The target is a helix-hairpin-helix domain-containing protein from Actinomycetes.

Target sequence: MARPHERRQRRAEARRILDRDPALARELRIGRPDLPRQFDDGGLVDINHVPVAILATLPGFTPELAERVARSRDEHHGFAFVQELEVYANLPGGLADELAERLVFLR

Starting nanobody, numbered sequentially along the chain: QVQLVESGGGLVQAGGSLRLSCAASGFTISSHAMWWYRQAPGKEREWVAAIYRDGSATWYADSVKGRFTISRDNAKNTVYLQMNSLKPEDTAVYYCNVLVWDASIDLYQYWGQGTQVTVSA

Backbone model:
Amino acid sequence: MARPHERRQRRAEARRILDRDPALARELRIGRPDLPRQFDDGGLVDINHVPVAILATLPGFTPELAERVARSRDEHHGFAFVQELEVYANLPGGLADELAERLVFLR
Amino acid sequence: QVQLVESGGGLVQAGGSLRLSCAASGFTISSHAMWWYRQAPGKEREWVAAIYRDGSATWYADSVKGRFTISRDNAKNTVYLQMNSLKPEDTAVYYCNVLVWDASIDLYQYWGQGTQVTVSA
């Protein structure tokens, strides 16, 4: 199992790929632990595309919160950044900040 | 040493039923959501069903809603998939899966070796 330092480095690399080459990020399935993939993104979750069941696994999430986030992302055609979770889905600010390093927002 | 072992697969006629089991060892499933996935010949592995850690919520792929039921018995450290009204399209290797968020909020994923389900016309 990878150490926390290695996981952070992998997340940083995955984010650089996403910023520079979104098509490659989609091909590598960055943020999609629900899909088969060979690329290790360090544990990122694409909050805009993962199934509700994956949202329910996030720290601090209940099934009710996961369903609320899923409804809100559909209504708002996805989230662009973490503060939109607080505003549109009523995610507690402390939780949003805690998860920010683990979330990505693919179009 | 996390280990997931699926069992209960086999050959069944269309319209029949099977119950799959996933016995977990090396960790306690009571704190974790559990998943079933399947992989049909020539296709990518796909998500089938999930169950929340306390059993209070379940989720299903559209293709199996109303026919499959995921359940858990935390005392036996085991997850089940009851498959009713089976169709040839359900033919696949079925995998149990767990996602574990550790104390440093890192996500780890573990898979079983799978159990074959074959549904004949």
């Amino acid at each position: 199992m990878a150490r926390p330092h290695e996981r952070r480095q992998r997340r940083a690399e995955a984010r650089r790929i996403l910023d520079r080459d979104p098509a490659l990020a989609r091909e590598l399935r960055i943020g999609r632990p629900d899909l088969p993939r060979q690329f290790d993104d360090g544990g990122l979750v694409d909050i805009n595309h993962v199934p509700v069941a994956i949202l329910a696994t996030l720290p601090g999430f209940t099934p009710e919160l996961a369903e609320r986030v899923a409804r809100s992302r559909d209504e708002h055609h996805g989230f662009a950044f973490v503060q939109e979770l607080e505003v549109y889905a009523n995610l507690p600010g402390g939780l949003a900040d805690e998860l920010a390093e683990r979330l990505v927002f693919l179009r | 040493q996390v280990q997931l072992v699926e069992s209960g697969g086999g050959l069944v006629q269309a319209g029949g039923s099977l119950r799959l089991s996933c016995a977990a060892s090396g960790f306690t499933i009571s704190s974790h959501a559990m998943w079933w996935y399947r992989q049909a010949p020539g296709k990518e592995r796909e998500w089938v069903a999930a169950i929340y850690r306390d059993g209070s919520a379940t989720w299903y792929a559209d293709s199996v809603k109303g026919r499959f039921t995921i359940s858990r018995d935390n005392a036996k450290n085991t997850v089940y998939l009851q498959m009713n009204s089976l169709k040839p399209e359900d033919t696949a290797v079925y995998y149990c899966n767990v996602l574990v968020w550790d104390a440093s909020i890192d996500l780890y994923q573990y898979w079983g070796q799978g159990t074959q389900v074959t549904v004949s016309a």

Every structure here is a model of the target with its binder, and every outcome is predicted from those models rather than measured.

The first design changes Ser104 to Asn in the binder's CDR3, and the mutation is computed to be favorable. Serine and asparagine both hydrogen-bond to the target's Arg102 through their own backbone, so the contacts do not explain the gain. Asparagine may suit the local shape of the loop, but that is conjecture. This design becomes the incumbent, the one to beat.

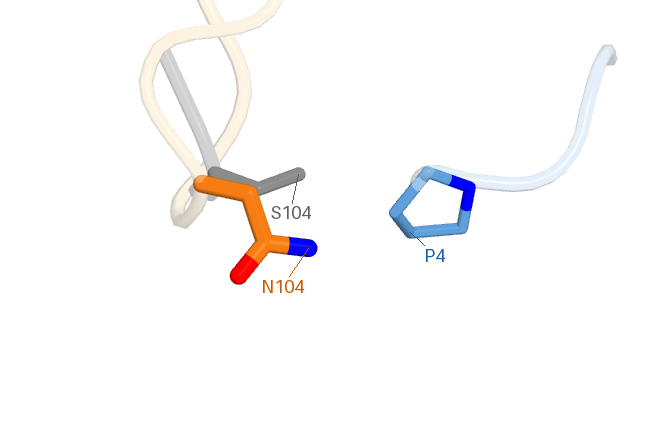
Ser104 to Asn near the target's Pro4, with the old side chain in gray, the new one in orange and target residues in blue. These views use one predicted model apiece and draw its polar contacts as dashes; the text goes by what most predictions agree on, which may be fewer bonds.

Next door, Ile105 to Leu comes out ahead in the prediction. Isoleucine lies against the target's Arg102 and makes a backbone hydrogen bond to it. Leucine preserves that arrangement and also reaches Pro59 in a target loop. The two side chains are the same size, so the likely advantage is shape: branching farther from the backbone lets leucine meet the nonpolar proline ring. Leu105 joins Asn104 in the incumbent.

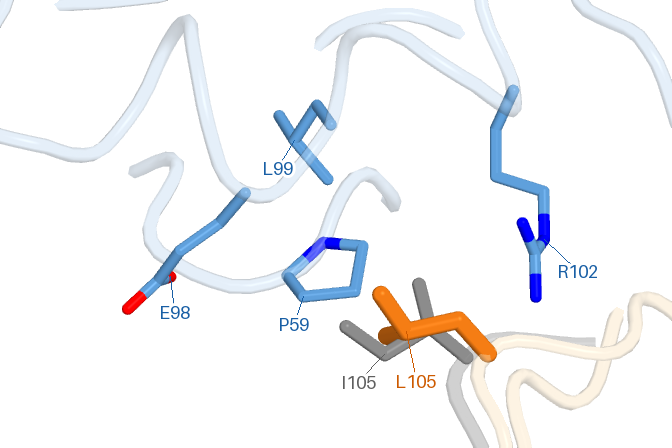
Ile105 to Leu, shown with the target's Pro59, Glu98, Leu99 and Arg102.

In CDR2, Arg53 to Lys leaves the prediction essentially unchanged. The arginine only grazes the target's Phe61, and the lysine finds no lasting partner. Elsewhere the binder's Tyr37 comes to rest against the target's Asp34, without evident benefit. Exchanging one positive side chain for another at the rim seems to matter little, and Arg53 stays.

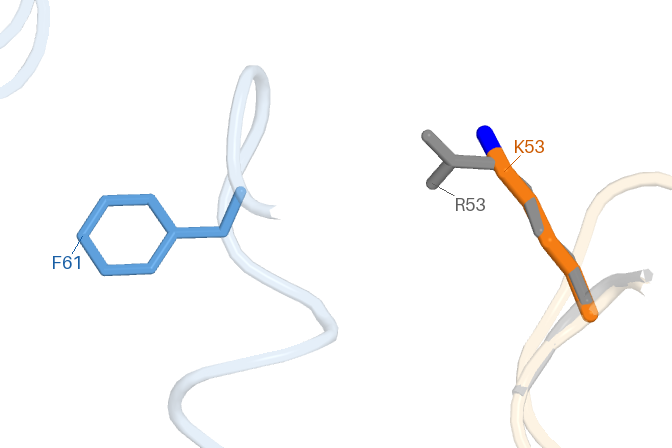
Arg53 to Lys beside the target's Phe61.

Tyr52 to Trp, also in CDR2, is computed to be unfavorable. The tyrosine sits against the target's Ala56 and Pro63 and hydrogen-bonds to the backbone of Phe61. Tryptophan keeps the packing and extends it to Thr62, but gives up that hydrogen bond. The binder's Trp101 also loses a hydrogen bond to the target's Thr57, while its Asp106 gains a salt bridge to Arg7. The larger ring apparently cannot make up for the lost hydrogen bonds, and the incumbent keeps tyrosine.

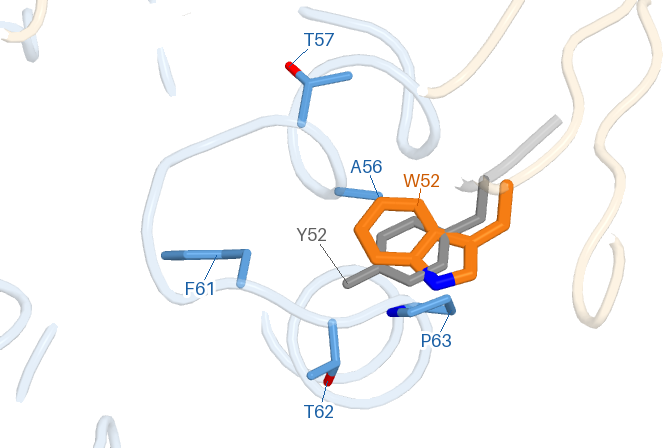
Tyr52 to Trp among the target's Ala56, Thr57, Phe61, Thr62 and Pro63.

Changing Ser31 to Gly in CDR1 is computed to be neutral. Neither residue makes a persistent contact with the target, so removing the side chain takes nothing from the interface. The incumbent stands.

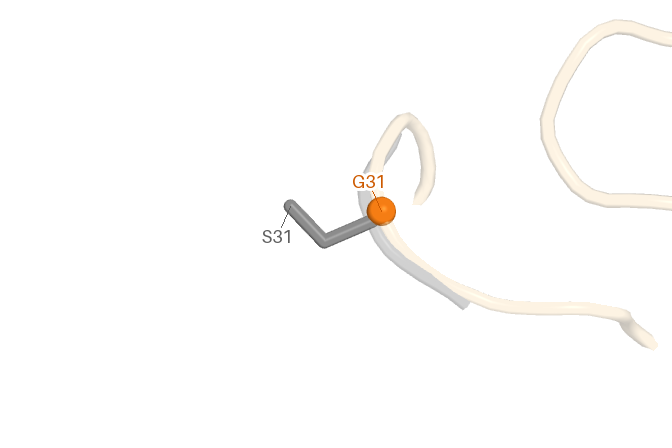
Ser31 to Gly, with no target residue near enough to be drawn.

With Ala33 to Ile, farther along CDR1, the design comes out ahead in the prediction. Alanine just brushes the target's Thr57, whereas isoleucine settles against both Ala56 and Thr57. This stretch of target helix offers methyl groups, a natural match for a branched hydrocarbon, and the larger side chain probably fills space that alanine leaves empty. Ile33 is carried forward with Asn104 and Leu105.

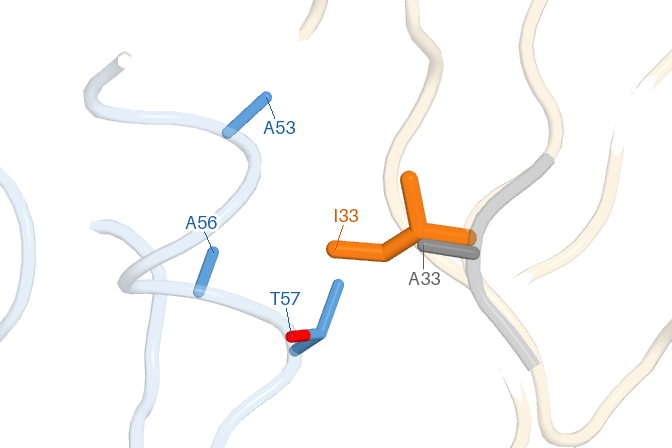
Ala33 to Ile, facing the target's Ala53, Ala56 and Thr57.

The prediction hardly moves for Ala57 to Ser in the binder's CDR2. Either small residue rests against the target's Pro63, and the added hydroxyl picks up no hydrogen bond across the interface. The binder's Tyr108 loses touch with the target's Met1 at no apparent cost. Alanine is retained.

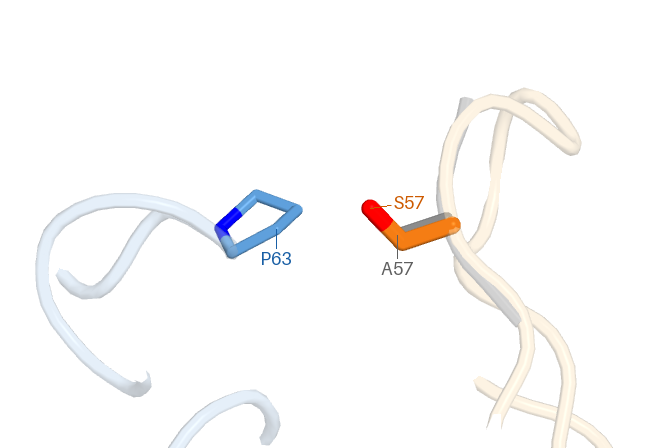
Ala57 to Ser next to the target's Pro63.

Leu99 to Met, in the binder's CDR3, comes out level with the incumbent. Leucine skims the target's Pro33, Ile54 and Thr57, while the more flexible methionine makes a firmer contact with Ile54 alone. This looks like an even trade between hydrophobic side chains of similar size, and it is not adopted.

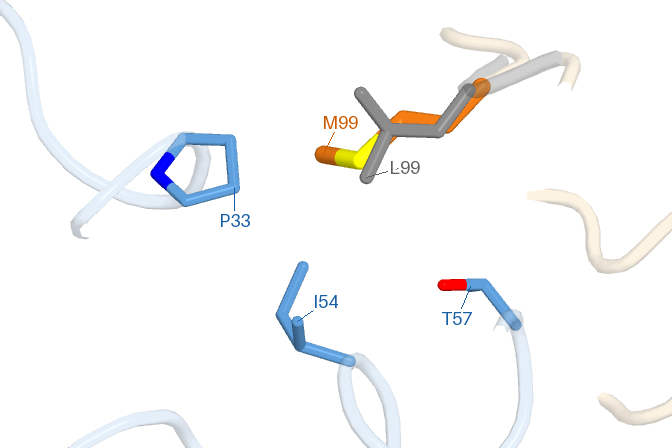
The binder's Leu99 to Met, with the target's Pro33, Ile54 and Thr57.

Back in CDR2, Tyr52 to Asn falls far behind in the prediction. Asparagine still touches the target's Pro63, but both the packing against Ala56 and the hydrogen bond to the Phe61 backbone are gone. Tryptophan, which keeps the packing and loses the bond, suffers less. Together they suggest that the site needs an aromatic ring to cover its nonpolar surface and a polar group held far enough out to reach the target backbone. Tyrosine supplies both and remains.

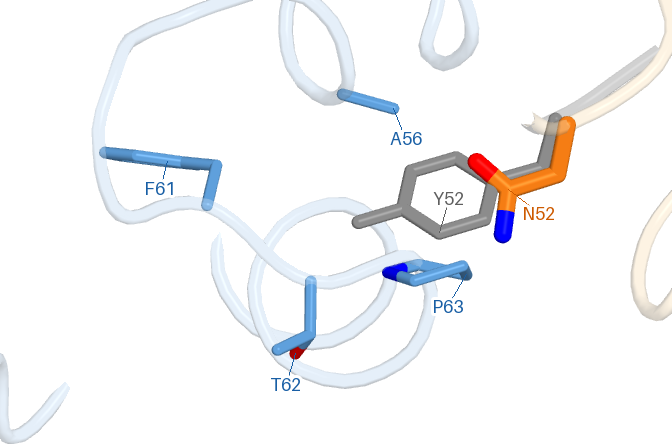
Tyr52 to Asn, shown with the target's Ala56, Phe61, Thr62 and Pro63.

For the binder's Leu99 to Phe, the computed result is a tie. The ring turns leucine's glancing contacts with the target's Pro33 and Ile54 into proper packing, and the binder's Tyr37 gains a hydrogen bond to the backbone of the target's Asp34. These additions do not explain the flat outcome. As with methionine, the position seems to accept another hydrophobic residue without rewarding it, so leucine stays.

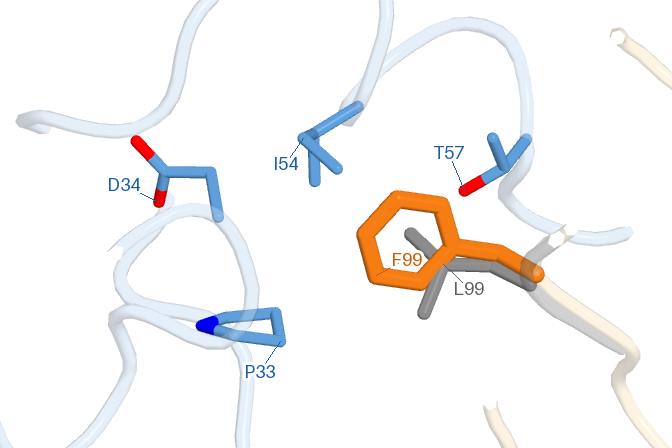
The binder's Leu99 to Phe among the target's Pro33, Asp34, Ile54 and Thr57.

Arg53 to Lys, now tried with Ile33 in place, again makes no real difference to the prediction. Here the arginine lightly touches the target's Ala56 and Thr57 as well as Phe61, and lysine holds on to none of them. Those fringe contacts appear to be worth little, and the incumbent is unchanged.

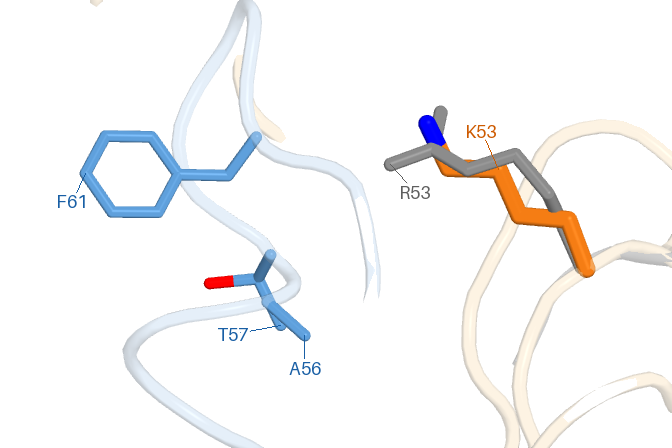
Arg53 to Lys near the target's Ala56, Thr57 and Phe61.

In CDR3, Trp101 to Met is computed to be unfavorable. The tryptophan nestles among the target's Val45, Thr57, Leu58, Pro59 and Arg102, and hydrogen-bonds to both the backbone and the side chain of Thr57. Methionine retains only the packing with Leu58 and Pro59. The binder's Leu99 now meets Thr57, but its Tyr52 loses the hydrogen bond to the target's Phe61. A slim hydrophobic chain seems unable to replace a broad ring that also donates a hydrogen bond, and Trp101 is kept.

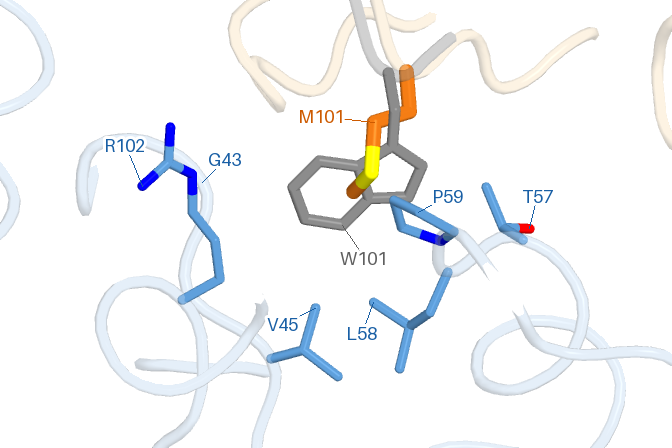
Trp101 to Met, surrounded by the target's Gly43, Val45, Thr57, Leu58, Pro59 and Arg102.

Tyr108 to Arg, later in the same loop, comes out neither ahead nor behind in the prediction. Both residues lie against Met1 at the target's N-terminus. Chain ends are often mobile, which may be why such different side chains serve equally well. The incumbent keeps Tyr108.

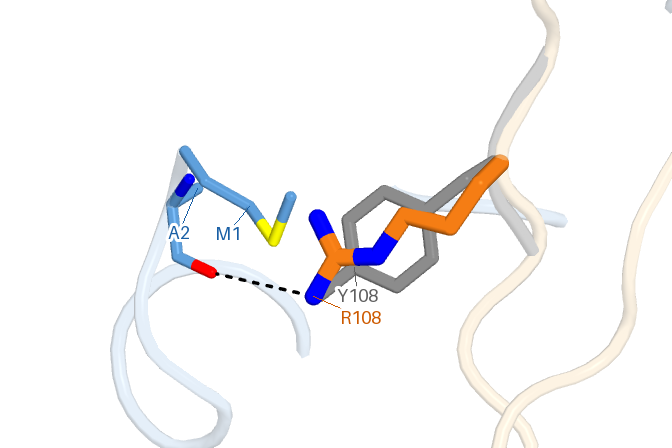
Tyr108 to Arg beside the target's Met1 and Ala2.

Changing Trp101 to Tyr puts the design behind in the prediction. Tyrosine covers the target's Thr57, Leu58 and Pro59, but misses Val45 and Arg102 and does not hydrogen-bond to Thr57. The target's Arg102 also loses its packing with the binder's Leu105, though it gains a salt bridge to Asp106. Being aromatic is evidently not enough: the site probably needs the breadth of the indole and the placement of its NH. Tryptophan remains.

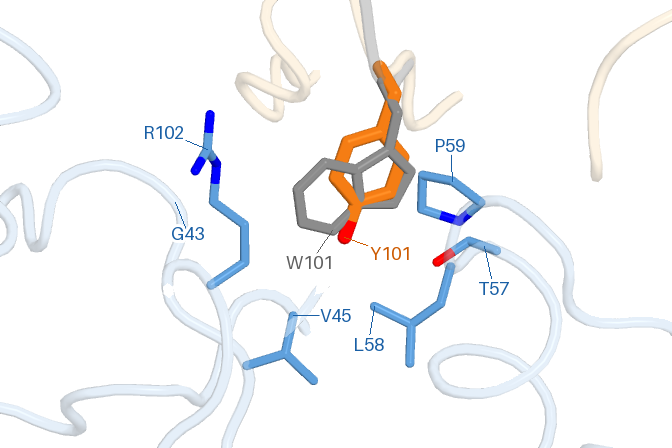
Trp101 to Tyr, with the target's Gly43, Val45, Thr57, Leu58, Pro59 and Arg102.

Trp101 to Pro is computed to be strongly unfavorable. Proline keeps none of tryptophan's contacts, and the interface rearranges. The binder's Glu44 leaves the target's Pro36, its Tyr52 loses the bond to Phe61, and its Leu107 gives up a backbone hydrogen bond to Arg7. New contacts form, from the binder's Tyr37, Leu107 and Tyr108 to the target's Asp34, Thr57 and Arg7 respectively, but do not compensate. Methionine and tyrosine at least partly occupy the tryptophan site, whereas proline vacates it and may also distort CDR3, which would account for the larger penalty. The mutation is dropped.

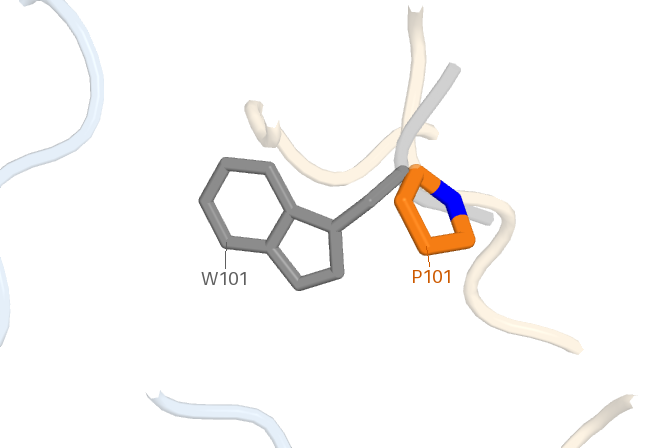
Trp101 to Pro, with the old binder superimposed on the new pose and no target residue near enough to be drawn.

Asp106 to Asn in CDR3 is computed to be about even with the incumbent. The aspartate leans on the target's Arg7 and forms a salt bridge with Arg11, while neutral asparagine makes only faint contact with either. The binder's Leu107 picks up the target's Gly43. The salt bridge may be worth little, as is common for exposed ones, or the new packing may offset its loss. Asp106 stays.

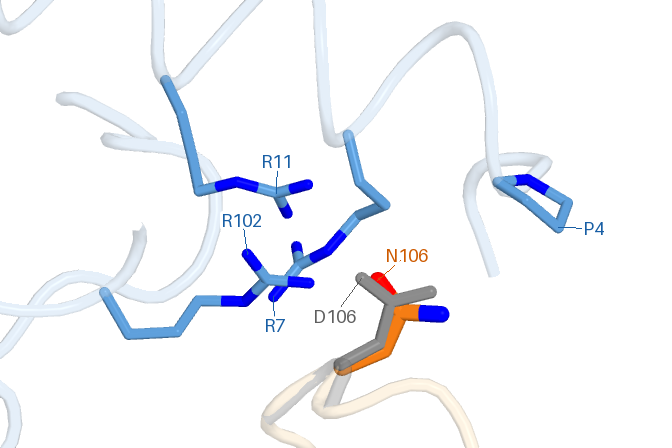
Asp106 to Asn near the target's Pro4, Arg7, Arg11 and Arg102.

Toward the end of CDR3, Gln109 to Leu comes out far behind in the prediction. Glutamine hydrogen-bonds to the backbone of the target's Pro33, whereas leucine has no polar side-chain group and only grazes that residue. The size of the penalty suggests that this bond helps secure CDR3 against the target loop, although leucine is the only replacement tested. The incumbent keeps glutamine.

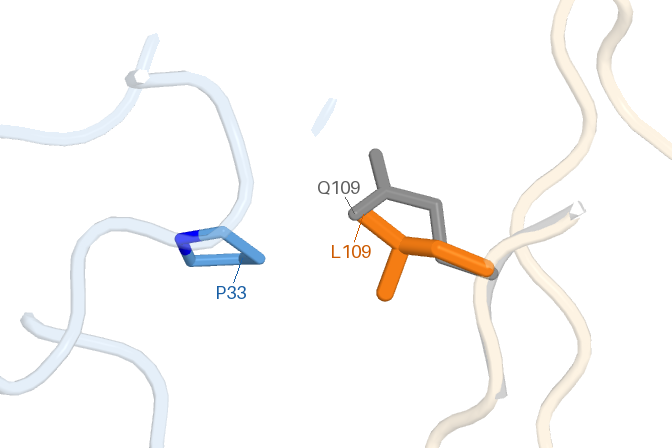
Gln109 to Leu beside the target's Pro33.

The best design overall combines Ala33 to Ile, Ser104 to Asn and Ile105 to Leu. It comes out far ahead of the starting nanobody in the prediction, and its interface is modeled with confidence.

Its sequence is: QVQLVESGGGLVQAGGSLRLSCAASGFTISSHIMWWYRQAPGKEREWVAAIYRDGSATWYADSVKGRFTISRDNAKNTVYLQMNSLKPEDTAVYYCNVLVWDANLDLYQYWGQGTQVTVSA

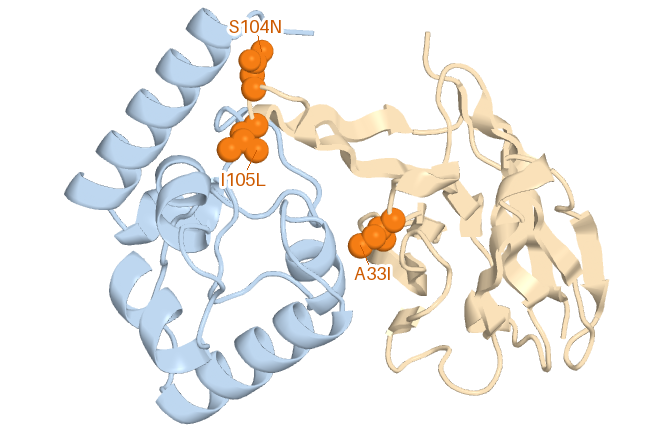
The whole final complex, with the target in pale blue, the binder in pale orange and the side chains that differ from the start as orange spheres.

For this target, the predictions favor a binder that covers the largely nonpolar surface from Ala56 to Pro63 while placing hydrogen bonds precisely. On the binder, that means tryptophan at 101 to fill the site around the target's Thr57, Leu58 and Pro59, and tyrosine at 52 to combine ring packing with a bond to the target's Phe61 backbone. It also means glutamine at 109, where a polar side chain can reach the backbone of the target's Pro33.

The computed gains come from modest changes around those anchors: isoleucine at binder position 33 against the target's Ala56 and Thr57, leucine at 105 against Pro59 and Arg102, and asparagine at 104 for reasons the contacts leave open. The binder's Trp35, Glu44, Trp59 and Leu107 also engage the target in both the starting and final models, but their importance is untested.

Binder positions 31, 53, 57, 99, 106 and 108 tolerate the mutations tried without gaining from them. The predictions argue against shrinking Trp101 or Tyr52, and against giving up the backbone-directed hydrogen bonds at 52 and 109 for extra bulk or hydrophobicity.